Editing an antibody Fv against a PaaI family thioesterase

The target, a PaaI family thioesterase from Moraxellaceae: MEENRPNNRAAHINQLILEGIPASNASGFRVDQVDLPTVTCILPFHAKQIRPGNTISGPTMMMLADAAMYALILALDDTQRMSVTQDLHIHFLARPAAAQDLQAIVTLVKQGRRSVVMRVDIYSVASESEKKLVAFATGTYALVI

The starting antibody Fv: VH: QVQLQQSGADLVRPGASVKLSCTASGFTLLYLIIHWVKQRPEQGLEWIGRIVPYQQRTKYAPKFQDKATLTADTSSNTAYLQLSSLTSEDTAVYYCGRSHIADSWGQGTTLTVSS VL: DIVMTQSQKLMSTSVGDRVSITCKASQIIGKFVAWYQQKPGQSPKPLIYLTSLRDTGVPDRFTGSGSGTDFTLTINNVQSDDLADYFCLQYILFARTFGAGTKLELK

Folding the sequences together gives this model.
């Protein structure tokens, strides 16, 4: 079933990230959907991410959580390109399977005057209908005034 | 359907103030940037400013810094453009648009400033 | 202030022709250019964003291109329904700036 998605919003954020954070581009990270207060992001599987034991690393999931939070900030206000991570707390719940993409679903928790608190749920994706929660995080971004 | 419904045409006197409205249906204003644009036949499109409704955070074009005030009422899903100290230069059609590139526009409000 | 210059105020064309409408930025703006169509009595309609991506429902005969400071909207196989004003927009920063517009009319 095809939805009438706001493709221009996801594309806009992806372009901002591409130009502002070259390292994020190398990972293949992308925003898939903007449906505020939620943003859905994808980190495609890359063979370079594999660790001993055929799993995707914790640092990779932390990077994904942080990038997803940044994407939500830009979806709320694209003038916040210079906003910074204030904190990130992550819980690793299960080992993500190798050869599967990661999906991050970031949700706005609180938008304050100077900061934004967010929740990120990270899934290992077997198929469109089969995904497993492998981590969740909370974090705060400090806004530029 | 996703719509931005703007208030009807208005005729006002010089020196007065006016508050134009832009009400969203089919989506919530709460999380989306709302832009305002002025159009006069010979002046083209001029960006007035934008608001982030949740925080009421605004930015304005320099030309409109002392002319326009943007607000939003998230409970009524409505954004507002207030114009002060009206002159004939303010006679125009005013549009609201949502998101980064105004991917959805209101139908426009014609404001006429005449003595 | 970033100025967007559309040097052609009026263009005359015939059905079936290819028309190119240009827009020049006063500084490098990356890919953050959009194009709008406005018909008489109507609100502007988005056509192109990020220089070359078509908005939903925009026919393939509308294409966008450009880099640096020079951007182009190309209309292939012009139709009578394409009579309108066409505006470019830069949106690299918070302040949006429109070009003055190009009116397309049929000969």
């Amino acid at each position: 079933m095809e939805e009438n998605r706001p493709n221009n919003r996801a594309a806009h954020i992806n372009q901002l990230i591409l130009e502002g954070i070259p390292a994020s581009n190398a990972s293949g990270f992308r925003v898939d959907q903007v449906d505020l207060p939620t943003v859905t992001c994808i980190l495609p599987f890359h063979a370079k991410q594999i660790r001993p034991g055929n799993t995707i690393s914790g640092p990779t999931m932390m990077m994904l959580a942080d990038a997803a939070m940044y994407a939500l900030i830009l979806a709320l206000d694209d003038t916040q390109r210079m906003s910074v991570t204030q904190d990130l707390h992550i819980h690793f719940l299960a080992r993500p399977a190798a050869a599967q993409d990661l999906q991050a679903i970031v949700t706005l928790v609180k938008q304050g005057r100077r900061s934004v608190v967010m929740r990120v749920d990270i899934y290992s994706v077997a198929s469109e209908s089969e995904k497993k929660l492998v981590a969740f995080a909370t974090g705060t971004y400090a806004l530029v005034i | 359907q996703v719509q931005l419904q703007q208030s009807g045409a208005d005729l006002v006197r010089p020196g007065a103030s006016v508050k134009l409205s832009c009400t969203a249906s089919g989506f919530t204003l709460l999380y989306l940037i709302i832009h305002w644009v002025k159009q006069r036949p010979e002046q083209g499109l001029e960006w007035i400013g934008r608001i982030v409704p949740y925080q009421q955070r605004t930015k304005y074009a320099p030309k409109f810094q002392d002319k326009a005030t943007l607000t939003a009422d998230t409970s009524s899903n409505t954004a507002y453009l207030q114009l002060s100290s009206l002159t004939s230069e303010d006679t125009a059609v005013y549009y609201c648009g949502r998101s980064h590139i105004a991917d959805s526009w209101g139908q426009g409000t014609t404001l006429t400033v005449s003595s | 202030d970033i100025v967007m210059t559309q040097s052609q105020k009026l263009m005359s064309t015939s059905v079936g022709d290819r028309v190119s409408i240009t827009c020049k930025a006063s500084q490098i703006i990356g890919k953050f250019v959009a194009w709008y169509q406005q018909k008489p009595g109507q609100s502007p309609k988005p056509l192109i964003y990020l220089t070359s991506l078509r908005d939903t429902g925009v026919p393939d005969r509308f294409t966008g291109s450009g880099s640096g400071t020079d951007f182009t909207l190309t209309i292939n196989n012009v139709q009578s329904d394409d009579l309108a004003d066409y505006f470019c927009l830069q949106y690299i920063l918070f302040a949006r700036t429109f070009g003055a517009g190009t009116k397309l009319e049929l000969k």

The site ran from N8 along the helix bearing R9, H12, Q15, L16 and E19, across L76 and the acidic loop at D77 and D78, to Q111 and R113. Target residues carry no prefix, while H: and L: mark the antibody's heavy and light chains, each numbered sequentially. All structures and binding effects were computed, and none was measured. Each step edited the running best and was compared with it.

Step 1. With L:F32R and L:Y91W, computed binding went down sharply. In CDR-L1, L:F32 had rested against H12, Q15, L16 and E19, while L:Y91 in CDR-L3 also touched H12. The variant had no reliable placement on the target. Arginine may have covered the helix poorly, or tryptophan may have crowded it.

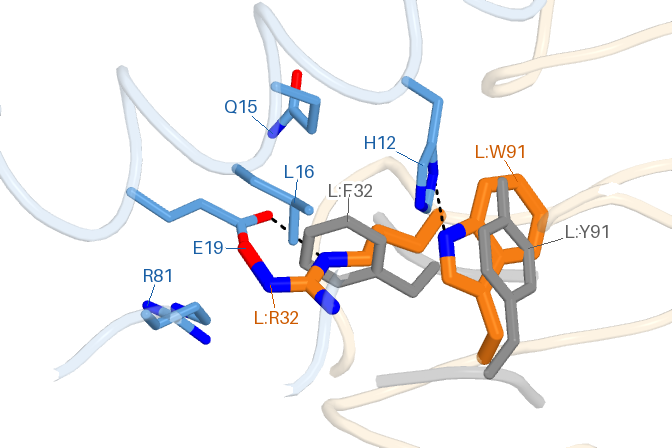
L:F32R and L:Y91W near H12, Q15, L16 and E19, with old side chains gray, new ones orange and target residues blue. Dashes in these pictures mark polar contacts in a single prediction; a bond that most other predictions lack is treated as absent in the text.

Step 2. H:Y31M and H:R57I had a strongly negative predicted effect. The CDR-H1 tyrosine had covered the hydrophobic L36, P37, L76 and L108, and the CDR-H2 arginine had hydrogen-bonded to the R113 backbone. No dependable complex emerged. Methionine lacks the ring's broad face and isoleucine's side chain cannot hydrogen-bond, so either could have been responsible.

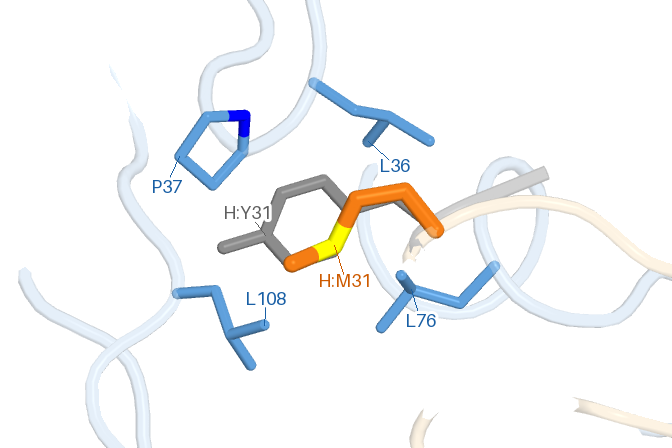
H:Y31M near L36, P37, L76 and L108.

Step 3. The CDR-H3 edits H:H100L and H:D103R sent computed binding far down. H:H100 had touched H12 and hydrogen-bonded to D78, and H:D103 had hydrogen-bonded to N8. The new arrangement was uncertain, but added positive charge near the target's arginine-bearing N-terminal segment was a plausible liability.

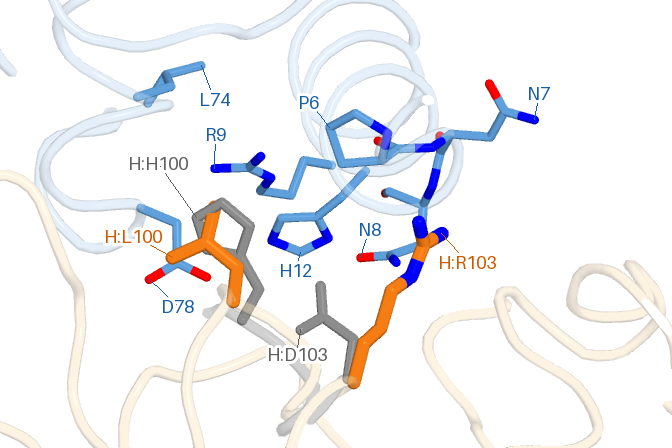
H:H100L and H:D103R overlaid on the earlier pose, near N8, R9, H12 and D78.

Step 4. After H:L32F and L:G30N, computed binding went up, and both edits entered the running best. The phenylalanine in CDR-H1 kept leucine's contact with R9 and also reached E2. In CDR-L1, asparagine hydrogen-bonded to E19 where glycine had made no stable contact. H:Y31 gained a backbone hydrogen bond to R9 but left L76. Either edit could have helped, since flat rings suit arginine and amides can donate hydrogen bonds to carboxylates.

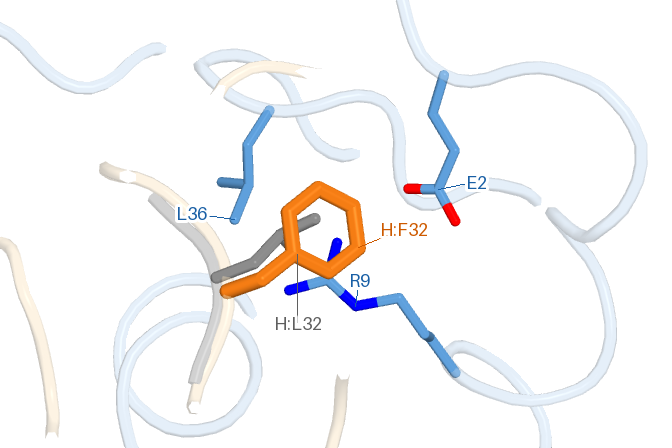
H:L32F near E2, R9 and L36.

Step 5. H:S99T and L:K31I left computed binding essentially unchanged and were not kept. In CDR-H3, threonine leaned on R9, which serine had only grazed. In CDR-L1, isoleucine met Q15 as lysine had, suggesting that this contact needed no charge. Elsewhere, H:Q55 lost a hydrogen bond to the G112 backbone, while H:R98 no longer sat near the like-charged R5.

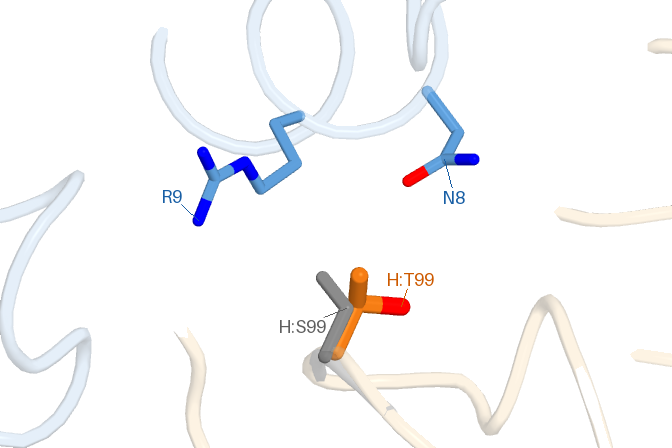
H:S99T near N8 and R9.

Step 6. For H:F32L and H:S99D, the predicted effect was heavily negative. The restored leucine only brushed R9 and L36, and H:Y31 lost its backbone bond to R9. Aspartate formed a salt bridge with R9, and H:H100 traded its R9 contact for a hydrogen bond to D78. The new ion pair apparently could not replace the packing around R9, though the aspartate itself may also have carried a cost.

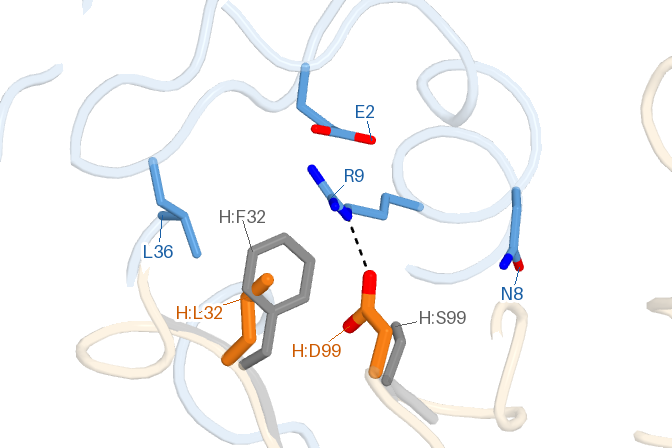
H:F32L and H:S99D near E2, N8, R9 and L36.

Step 7. Computed binding went down with H:F32Y and L:D55N. Tyrosine stayed against R9 and added a hydrogen bond to it, but no longer reached E2. In CDR-L2, neutralizing the aspartate removed a salt bridge to R5, leaving a glancing contact with N8. H:D103 also lost a backbone hydrogen bond to R5. The loosened hold on the N-terminal segment may have outweighed the new bond.

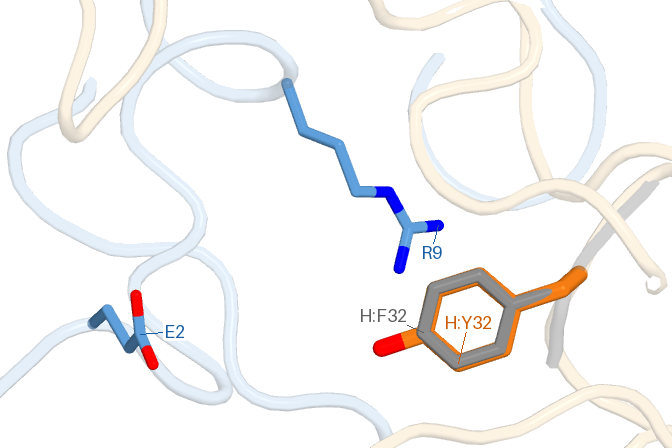
H:F32Y near E2 and R9.

Step 8. H:I33K and H:Q55M had a roughly neutral predicted effect, so the running best stood. In CDR-H1, lysine made a salt bridge with D78, which isoleucine had merely skimmed. In CDR-H2, methionine exchanged glutamine's bond to the G112 backbone for packing against L76, D77, Q111 and L143. H:Y54 reached L108 and L:F94 reached T79, but H:R50 lost its hydrogen bond to T79. Gains and losses seemed to cancel.

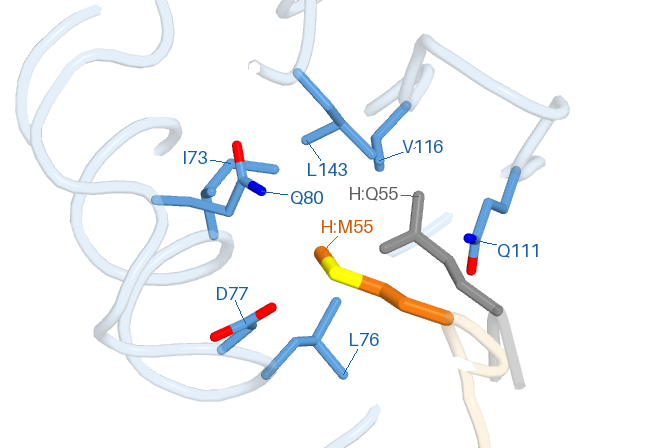
H:Q55M near L76, D77, Q111 and L143.

Step 9. H:I33H with L:N30H drove computed binding steeply down. H:I33 had lain at the edge of L76, D77 and D78, and L:N30 had hydrogen-bonded to E19. No trustworthy structure was available to explain the drop. A rigid ring may have fitted position H:33 less easily than the flexible lysine, or the E19 bond may have been lost.

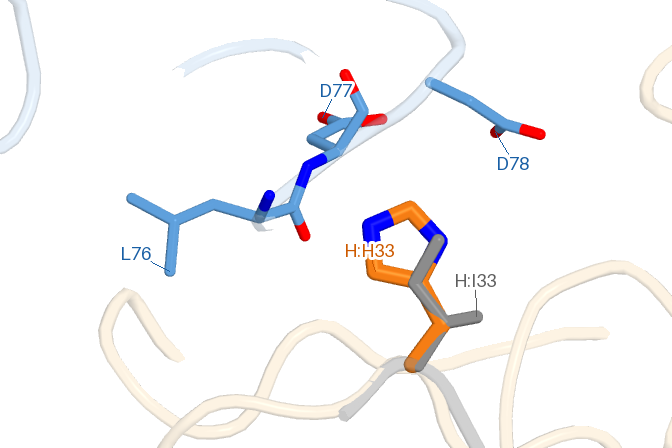
H:I33H overlaid on the earlier pose, near L76, D77 and D78.

Step 10. The predicted effect of H:V52E and L:L93I was severely negative. The CDR-H2 valine had sat against D77, whereas the CDR-L3 leucine had scarcely met R81. The variant could not be positioned with confidence. Repulsion between the new glutamate and D77 was the likelier cause, although it was not tested alone.

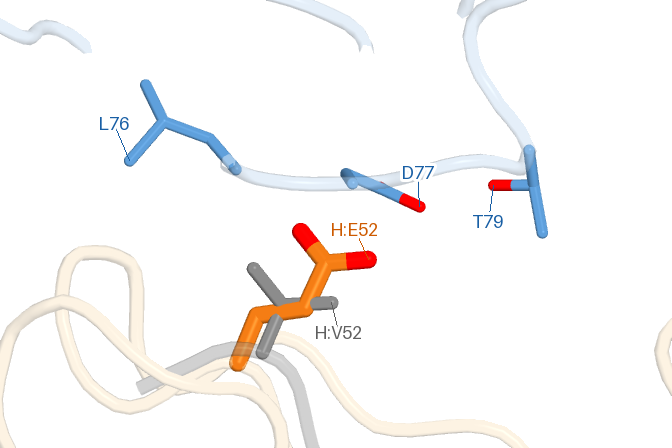
H:V52E overlaid on the earlier pose, near L76, D77 and T79.

Step 11. H:H100F and L:I92N had a positive predicted effect and were carried forward. Histidine had been touching N8, R9 and H12, and phenylalanine now nestled among R9, H12, A75 and D78. In CDR-L3, position L:92 lost its backbone bond to R81, but neighboring L:L93 settled against L16, D78 and R81. H:R98 also left the vicinity of R5. The larger, apolar ring may have filled its niche better, though the CDR-L3 shift could share the credit.

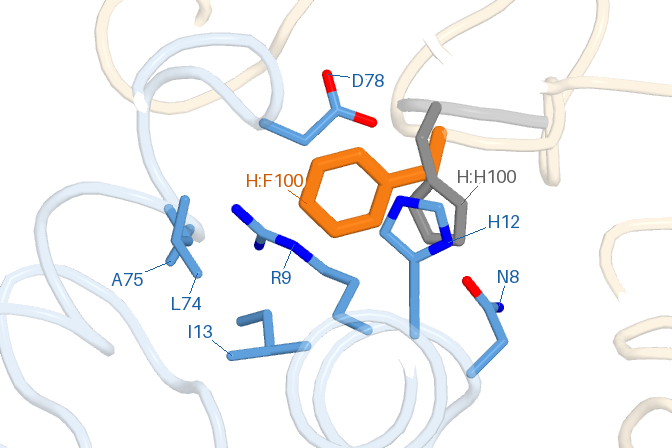
H:H100F near N8, R9, H12, A75 and D78.

Step 12. With H:Y54D and L:Y91W, computed binding went down a long way. The CDR-H2 tyrosine had lain against L76 and Q111, and L:Y91 against H12. No convincing binding arrangement remained. Aspartate would have put a charge beside hydrophobic L76 and acidic D77. L:Y91W had also featured in step 1, making it suspect as well.

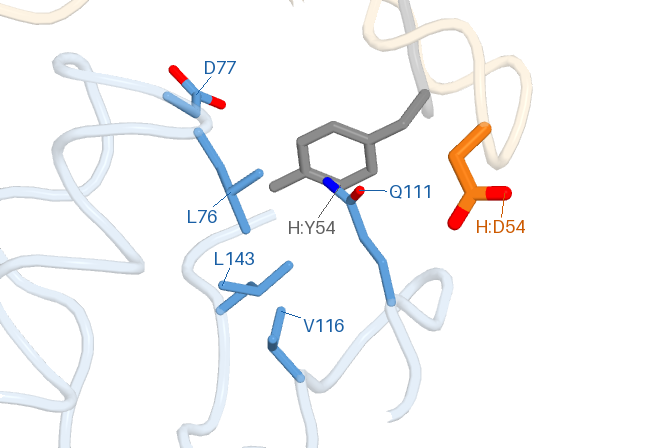
H:Y54D near L76, D77, Q111 and L143.

Step 13. H:F27L and L:L93F produced a large negative predicted effect. In CDR-H1, leucine touched E2 where phenylalanine had made no lasting contact. At L:93, however, the ring lost leucine's contacts with L16, D78 and R81, perhaps because it was too bulky. H:Y31 also lost its backbone bond to R9 and H:Y54 left L76, suggesting a wider disturbance.

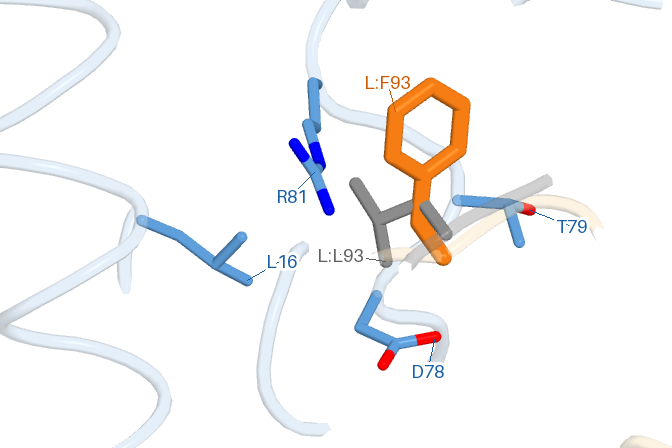
L:L93F near L16, D78, T79 and R81.

Step 14. H:Y54I and H:I101S sent computed binding up and were kept. Isoleucine preserved tyrosine's contacts with L76 and Q111, while serine in CDR-H3 gave up the contact with N8. H:R57 switched from a D77 salt bridge to the R113 backbone, H:V2 reached N4, and L:K31 met Q15. Meanwhile, H:D103 lost its bond to N8 and L:L93 left L16. These mixed changes did not clearly explain the gain.

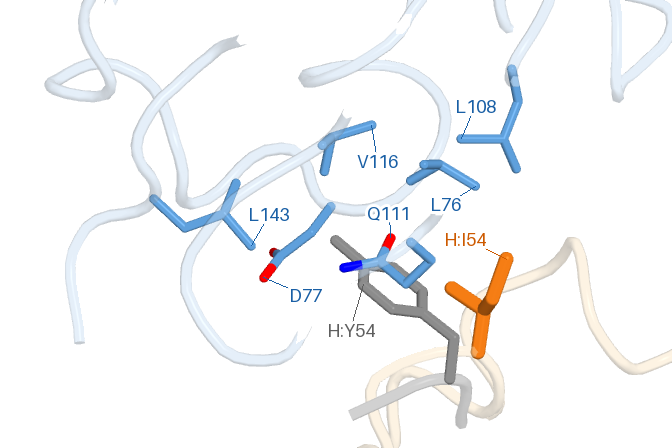
H:Y54I near L76, D77, Q111 and L143.

The best design overall carried H:L32F, H:Y54I, H:H100F, H:I101S, L:G30N and L:I92N. Its modelled interface was confident, and its computed binding was far above that of the start.

Final sequence: VH: QVQLQQSGADLVRPGASVKLSCTASGFTLLYFIIHWVKQRPEQGLEWIGRIVPIQQRTKYAPKFQDKATLTADTSSNTAYLQLSSLTSEDTAVYYCGRSFSADSWGQGTTLTVSS VL: DIVMTQSQKLMSTSVGDRVSITCKASQIINKFVAWYQQKPGQSPKPLIYLTSLRDTGVPDRFTGSGSGTDFTLTINNVQSDDLADYFCLQYNLFARTFGAGTKLELK

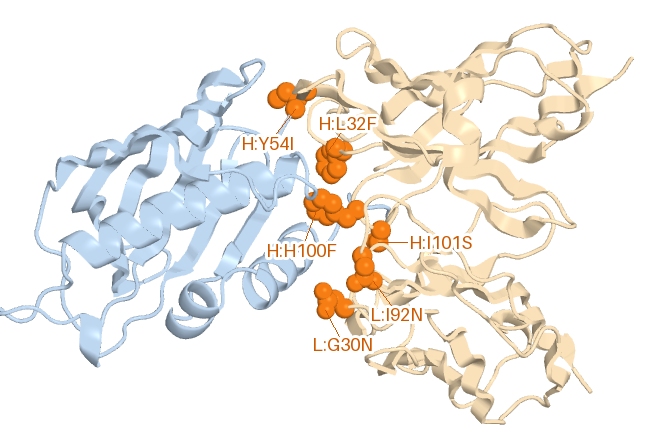
The final complex, with the target pale blue, the binder pale orange and changed side chains as orange spheres.

Because edits came in pairs, the preferences at single positions remained inferences. The predictions favored aromatic cover for the target's helix: H:F32 on R9, H:F100 between R9 and H12, and L:F32 and L:Y91 around H12. They also favored H:Y31 against L36 and P37, and a hydrophobic side chain at H:54 against L76. Polar anchors completed the interface, with the amide of L:N30 at E19, H:R50 at D77 and T79, and H:R57 at the R113 backbone.

The predictions argued against acids at H:52 or H:54 near D77, arginine at H:103 or L:32, larger rings at L:91 or L:93, and giving up the acid at L:55. New salt bridges to R9 or D78 came with no net gain, so the favored approach was to preserve the packing and these polar anchors.